User: An aspartate on a strand, flanked by leucine and phenylalanine, marks this site on a Pseudomonas antibiotic biosynthesis monooxygenase. What suits a nanobody here?

Target: MPQSSAVSHLVFARARKGQSEKLGARLLALIEPSRNASGCLSFALVNAPQDPDLWLISGSWASEDEMNNWLDAPHVQIFSEIVQTCMVSSLDFQTFATEQEAQAKALQMLRTI

Starting nanobody: QVQLQESGGGLVQAGGSLRLSCAASGSNFSNNNMGWYRQAPGKQRELVAHSFGGRLIIYADSVKGRFTISRDNAKNTVYLQMNSLKPEDTAVYYCNAWVAPRPGDYDEYWGQGTQVTVSS

In silico complex, binder last:
Amino acid sequence: MPQSSAVSHLVFARARKGQSEKLGARLLALIEPSRNASGCLSFALVNAPQDPDLWLISGSWASEDEMNNWLDAPHVQIFSEIVQTCMVSSLDFQTFATEQEAQAKALQMLRTI
Amino acid sequence: QVQLQESGGGLVQAGGSLRLSCAASGSNFSNNNMGWYRQAPGKQRELVAHSFGGRLIIYADSVKGRFTISRDNAKNTVYLQMNSLKPEDTAVYYCNAWVAPRPGDYDEYWGQGTQVTVSS
């Protein structure tokens, strides 16, 4: 039996000056649709405690195929919106083979000054 | 530092196709976040397509289904395949990159642009 390869991802979004609250509100709209998507094991939004402009989305999926299906879903258009309306100064997407690696990266980023 | 050079623009009839290229120097594709924007005369520069980490890919609604962004990591190059071109796609197309000097902090770079003109 081939083992399903769970995959984790992080999205780092840095708000432009004055845009953090608006950015957070738009990113929050991803949470319920993503948690309801096939194969979603977890999906959360966090604002960095020591950097109010930095937002982190973490997600874990039962397989890479299910994560890729999520990346094609209509609600992921929120990422296009936040870029096109200049809410962010940067956006980054990283994938990890294990949830432990993703959690370690998230902790590093949330505590970095 | 990063330098971006676009190529592949030109004049094409409506319904036609073009492929734009953007060669980057000094960048690492494992950390590159590259994309395409366009600006028509008298209009604001707007997103066309952007790839983040090679996995999260976004498109403007007006080009979705017609344009495809792709990467060649060996050539440090990002492409925009533009199919079913319309006169309203006429614009200067700019390559853009966000390059991380440290996690969560990116410098933004732009190419000089390449003209795409779609005649009816």

Reply: Every structure and binding effect here is computed, not measured. Each design modifies the best design so far, and only improvements carry forward. Numbering is sequential along each chain, with no antibody scheme.

User: In the binder's CDR2, Leu56 rests against target Leu71, Phe79 and Phe93, while Tyr59 grazes Gln77 and Ser80. After L56V/Y59I, how well is it predicted to bind?

Reply: Probably far less well than before. No reliable pose emerges. The shorter valine may underfill that hydrophobic patch, though either substitution could be responsible.

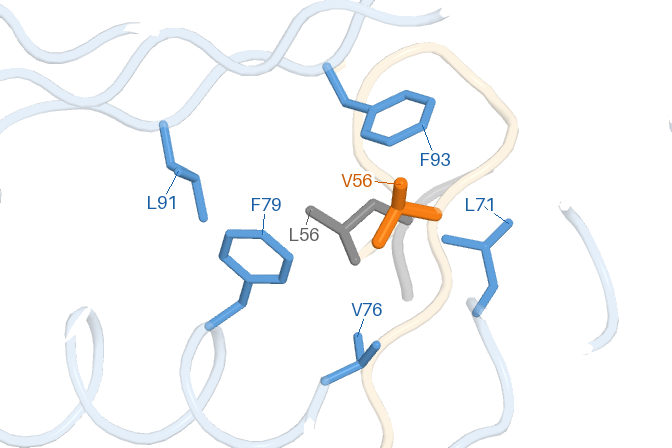
L56V is shown with the old side chain gray, the new one orange, and target residues including Leu71, Phe79 and Phe93 blue. Only one of the repeated predictions is pictured each time, with dashes for its possible hydrogen bonds; the text counts only contacts that most of the models share.

User: Evaluate L56Y/Y59F, at those same positions: better, worse or equivalent?

Reply: A far worse binder, by prediction, with no dependable placement. Tyrosine at binder position 56 may bring too much bulk and polarity to a patch that accommodates leucine.

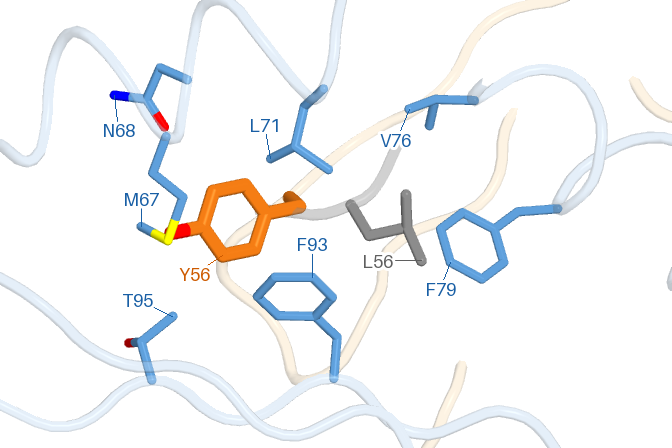
L56Y is shown with target Leu71, Phe79 and Phe93.

User: In CDR3, Ala100 has no stable contact, and Tyr106 touches target Ser90 and hydrogen-bonds to Asp92. Is A100R/Y106F predicted to bind worse than the start?

Reply: No, better, and it becomes the best design so far. Arg100 reaches target Gln94, and Phe106 meets target Arg14, Leu54, Ser90 and Met109. Binder Trp98 and Pro101 gain contacts, while Gly104 loses its backbone hydrogen bond to target Arg14. Dropping the hydroxyl may let the ring settle among greasier neighbours, but arginine's reach could matter too.

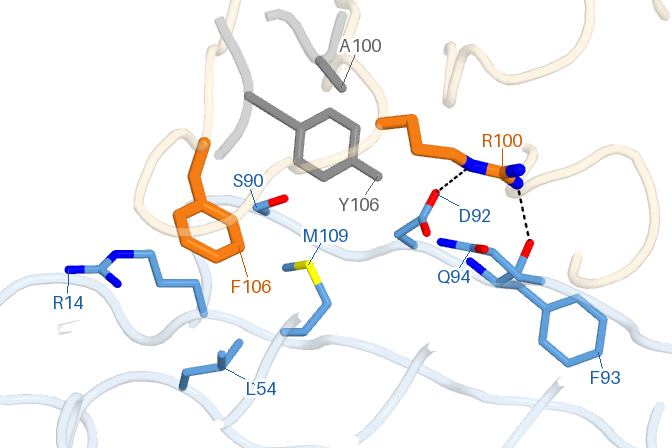
A100R/Y106F is shown with target Arg14, Leu54, Gln94 and Met109.

User: Binder Asn33 in CDR1 hydrogen-bonds to target Asp92, Phe52 in CDR2 touches target Leu91, Gly104 is now free, and Phe106 sits as described. How does N33D/F52L/G104L/F106E change predicted affinity?

Reply: It probably lowers it sharply, leaving the pose uncertain. One plausible cost is putting a charged glutamate where a ring covered target Leu54 and Met109.

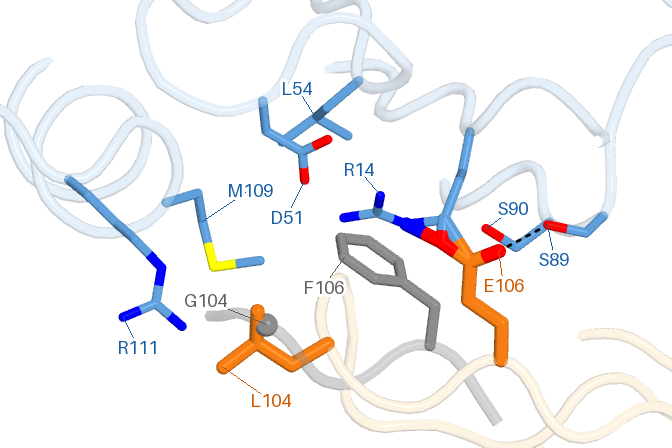
G104L/F106E is shown with target Arg14, Leu54 and Met109.

User: Neither Val99 nor Gly104 in CDR3 holds a steady contact. Would V99I/G104V be expected to bind less well?

Reply: Yes, less well. Val104 touches target Met109 and makes a backbone hydrogen bond to Arg14, but binder Trp98 loses target Val83 and Val88. A shift in the loop may cost more than the local gain.

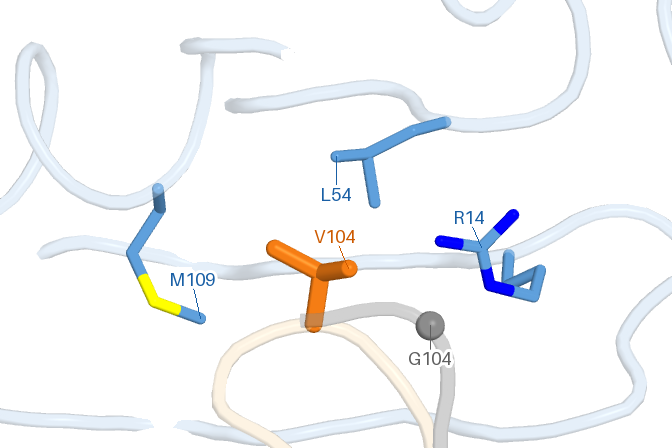
G104V is shown with target Arg14, Leu54 and Met109, the old binder overlaid on the new pose.

User: Binder Asn33 bonds to target Asp92, Leu56 meets Leu71 and Phe79, Tyr59 brushes Gln84, and CDR3's Pro103 lies against Gln108 and Met109. After N33Q/L56F/Y59F/P103S, how good is predicted binding?

Reply: Probably much poorer, and no convincing complex forms. Another Leu56 replacement accompanies a loss, suggesting that leucine's shape matters, although binder Tyr59 changes alongside it each time.

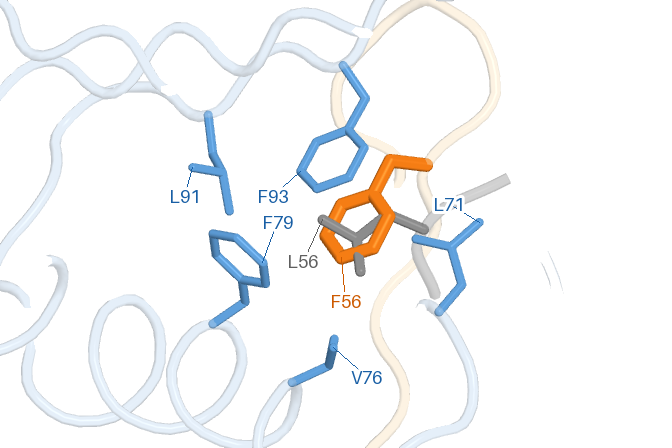
L56F is shown with target Leu71, Phe79 and Phe93.

User: CDR3's Trp98 covers target Val83 and Val88 through Leu91, hydrogen-bonding to the Ser89 backbone. Binder Pro101 touches target Phe12, Asp92 and Met109. How does W98L/P101V rate?

Reply: As a far worse binder in the predictions. Neither new residue keeps a steady contact, and binder Asn33 loses target Asp92. Removing both supports together probably loosens CDR3 from the strand.

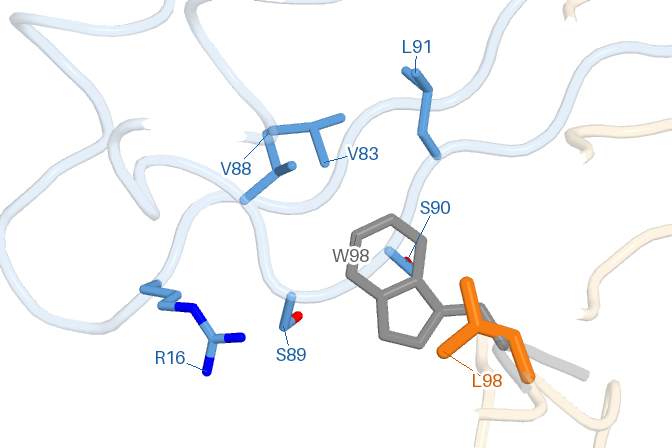
W98L is shown with target Val83, Ser89, Ser90 and Leu91.

User: CDR2's Arg55 forms a salt bridge with target Glu64 and touches Phe93, while CDR3's Glu108 pairs with target Arg16. Binder Tyr59 and Gly104 make little or no contact. Is R55K/Y59L/G104E/E108K predicted to be worse?

Reply: Yes, far worse. Lys55 keeps the bridge, but the other new residues find no partner, and binder Leu47 and Ile58 lose target Val83. Reversing the charge facing target Arg16 is a likely contributor.

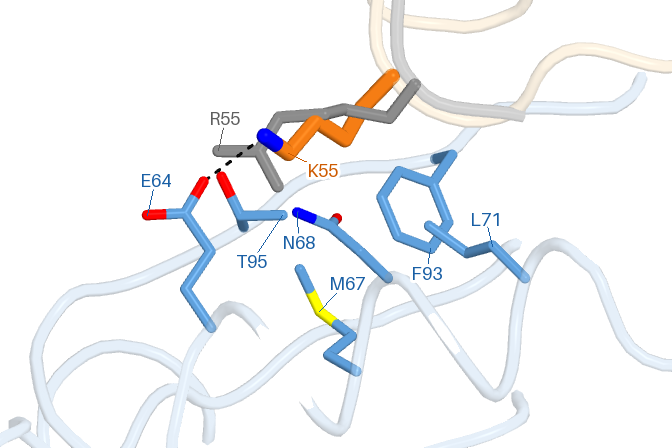
R55K is shown with target Glu64, Met67 and Phe93.

User: CDR1's Asn28 has no regular partner, while binder Trp98 spans the target strand around Ser90. What does N28D/W98L do to computed affinity?

Reply: It probably lowers it greatly, with no trustworthy pose. Losing tryptophan's broad surface may hurt when nothing compensates.

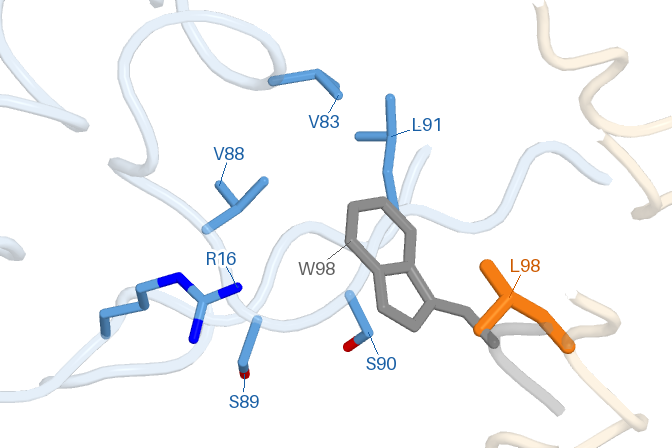
W98L is shown with target Val88, Ser89, Ser90 and Leu91.

User: Would W98L/V99I, changing that tryptophan and its contact-free neighbour, be expected to weaken binding?

Reply: Yes, greatly. The binder again lacks a clear placement, so the slightly larger isoleucine apparently cannot make up for the missing ring in this setting.

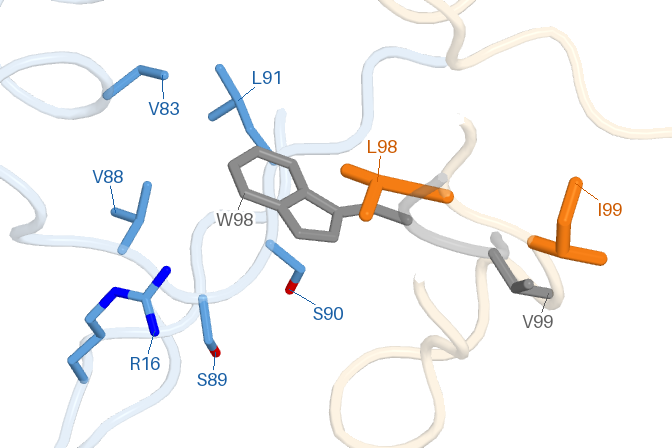
W98L/V99I is shown with target Arg16, Val83 and Ser90.

User: Binder Phe52 touches target Leu91, and Ile58 in CDR2 meets target Ser80 and Val83. Binder Pro103 and Phe106 share target Met109. After F52L/I58S/P103G/F106E, how well does the modelled binder hold?

Reply: Probably far less well, and its position is unresolved. Both loops give up nonpolar surface, which plausibly weakens their packing.

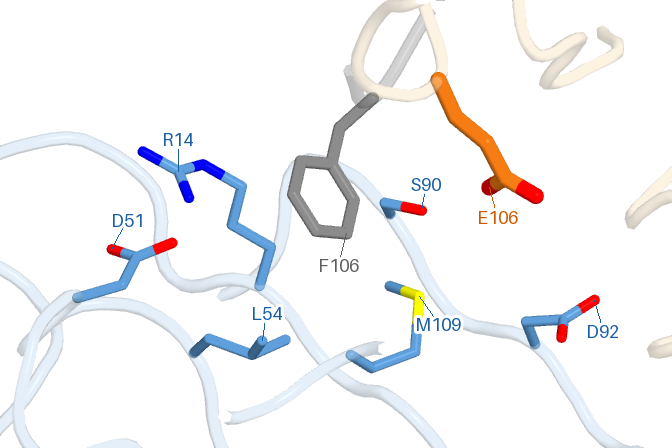
F106E is shown on the earlier design's pose with target Arg14, Leu54 and Met109.

User: Evaluate F52L/I58Q, which changes only those CDR2 residues facing target Leu91, Ser80 and Val83.

Reply: A far worse binder is predicted, without a credible pose. With CDR3 unchanged, this suggests that CDR2 needs the aromatic ring, the hydrophobic isoleucine, or both.

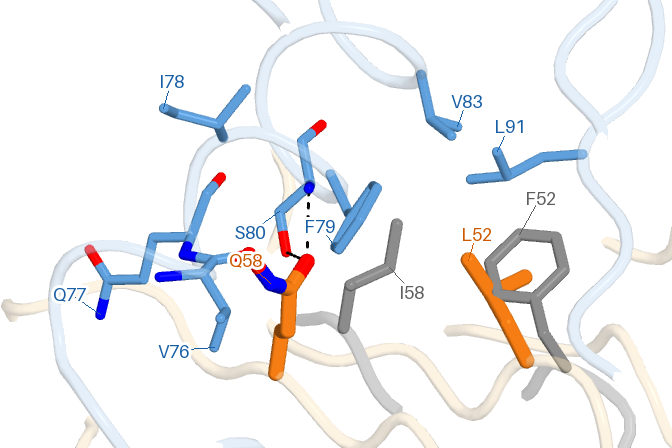
F52L/I58Q is shown with target Ser80, Val83 and Leu91.

User: Binder Arg100 touches target Gln94, and Glu108 pairs with target Arg16. Is R100S/E108D computed to bind worse than the best design so far?

Reply: Yes, worse. Both contacts disappear, as does binder Trp98's hydrogen bond. Aspartate keeps glutamate's charge but is shorter, so reach may matter as well as charge.

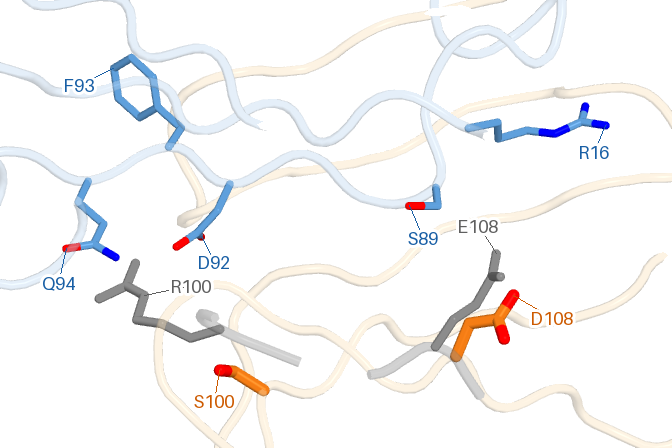
R100S/E108D is shown with target Arg16, Asp92 and Gln94.

User: Binder Asn33 and Pro101 contact target Asp92, Phe52 meets target Leu91, and Phe106 covers the target's Leu54 patch. How does N33P/F52Y/P101L/F106L affect predicted affinity?

Reply: It probably falls steeply, and no pose stands out. Proline cannot supply asparagine's side-chain hydrogen bond, and the leucines may reshape CDR3, but the causes cannot be separated.

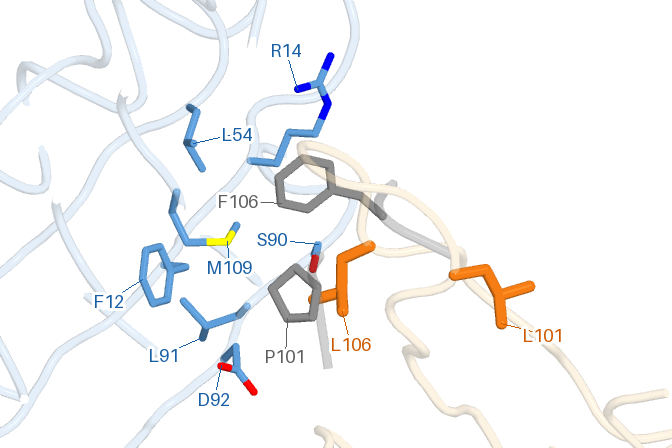
P101L/F106L is shown on the earlier design's pose with target Phe12, Leu54 and Met109.

User: Binder Pro101 leans on target Phe12, Asp92 and Met109, while Gly104 has no lasting contact. Would P101V/G104V bind less well in the predictions?

Reply: No, it would bind better, and it becomes the best design so far. Val101 makes no steady contact, but Val104 nestles against target Phe12, Leu54 and Met109, with a backbone hydrogen bond to Arg14. Binder Asp105 gains a salt bridge to that arginine. Since G104V fares worse alongside V99I, removing the rigid proline may be what lets valine reach the whole patch.

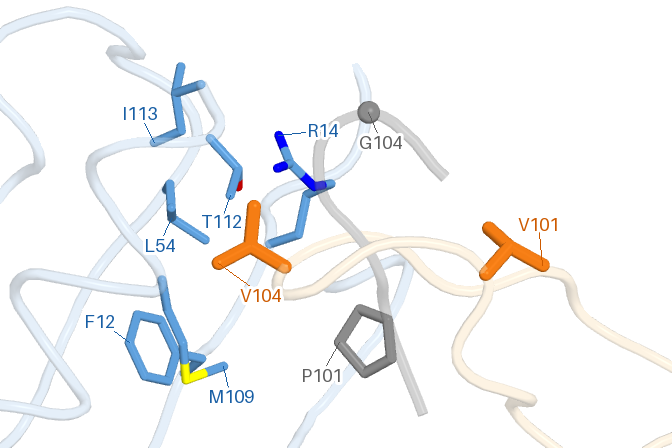
P101V/G104V is shown with target Phe12, Leu54 and Met109, the old binder overlaid on the new pose.

User: Besides that Val104 packing, binder Asn33 bonds to target Asp92, Phe52 touches Leu91, and Ile58 meets Phe79, Ser80 and Val83. After N33H/F52W/I58F/V104D, what binding is expected?

Reply: Probably far weaker binding, with no settled arrangement. Larger rings may crowd the interface, and aspartate is a poor match for valine's hydrophobic surroundings.

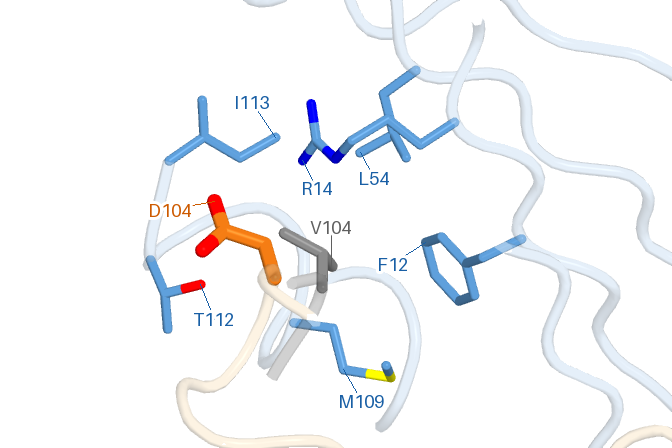
V104D is shown on the earlier design's pose with target Phe12, Leu54 and Met109.

User: I58V/V104G trims the binder residues lying on target Val83 and the Phe12 patch, respectively. Better, worse or equivalent?

Reply: Far worse, as modelled. Val58 retains target Phe79 and Ser80 but misses Val83. Gly104 keeps the backbone hydrogen bond and loses the packing. Hydrophobic bulk therefore seems important at one or both positions.

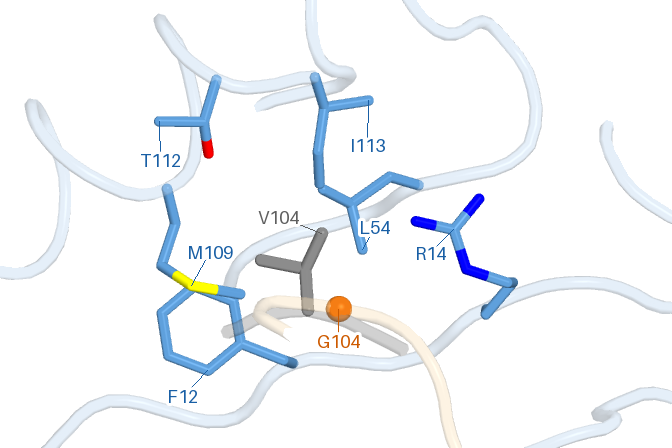
V104G is shown with target Phe12, Arg14, Leu54 and Met109.

User: Binder Asn33 bonds to target Asp92, Phe52 touches Leu91, Trp98 lies along Ser89 to Leu91, and binder Val99 remains free. Is N33D/F52Y/W98L/V99I predicted to bind worse?

Reply: No, better, and these substitutions are kept. Tyr52 still touches target Leu91, Leu98 meets only target Ser90, and Ile99 has no steady partner. Asp33 sits near the like-charged target Asp92, normally a penalty. The contacts do not explain the gain. Each substitution also appears in a losing design, so its effect probably depends on the surrounding sequence.

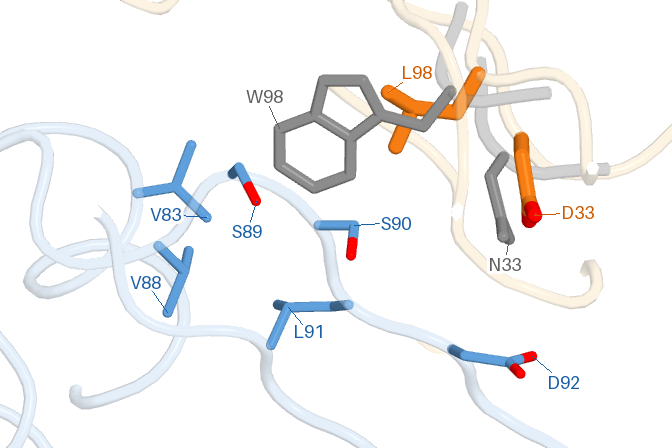
N33D/W98L is shown with target Ser90, Leu91 and Asp92.

User: Which design is best overall?

Reply: That one, carrying N33D/F52Y/W98L/V99I/A100R/P101V/G104V/Y106F. It is predicted to bind far better than the start, with a confidently modelled interface.

Its sequence: QVQLQESGGGLVQAGGSLRLSCAASGSNFSNNDMGWYRQAPGKQRELVAHSYGGRLIIYADSVKGRFTISRDNAKNTVYLQMNSLKPEDTAVYYCNALIRVRPVDFDEYWGQGTQVTVSS

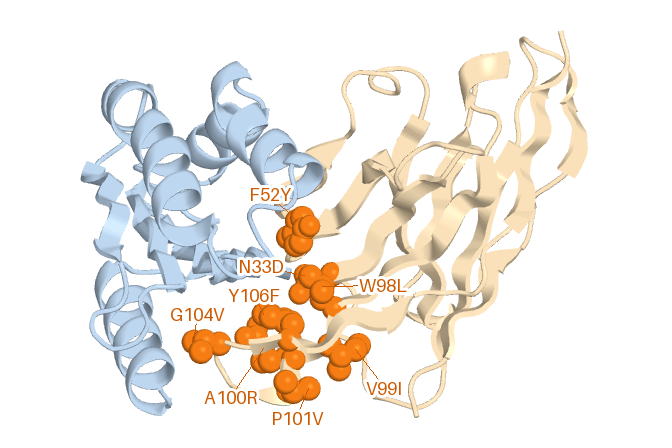
The whole final complex is shown with the target pale blue, the binder pale orange, and side chains differing from the start as orange spheres.

User: What does this target want from a binder?

Reply: The predictions favor hydrophobic packing in two areas. In one, binder Leu56 and Ile58, with framework Leu47, cover target Phe79, Val83 and Phe93, while an aromatic ring at binder position 52 meets target Leu91. In the other, binder Val104, introduced together with Val101, covers target Phe12, Leu54 and Met109, with binder Pro103 alongside and Phe106 against target Ser90 and Asp92.

They also favor complementary charges: binder Arg55, Arg100 and Asp105 pair with target Glu64, Asp92 and Arg14, respectively. Binder Glu108 seems worth keeping, although its bridge is absent from the final interface.

On the binder, they disfavor designs that replace Leu56 and Tyr59, make position 58 smaller or polar, or put acids at 104 or 106, though all that evidence comes from combined substitutions. Leu98 and Asp33 succeed only in the final combination, so neither should be assumed to help alone.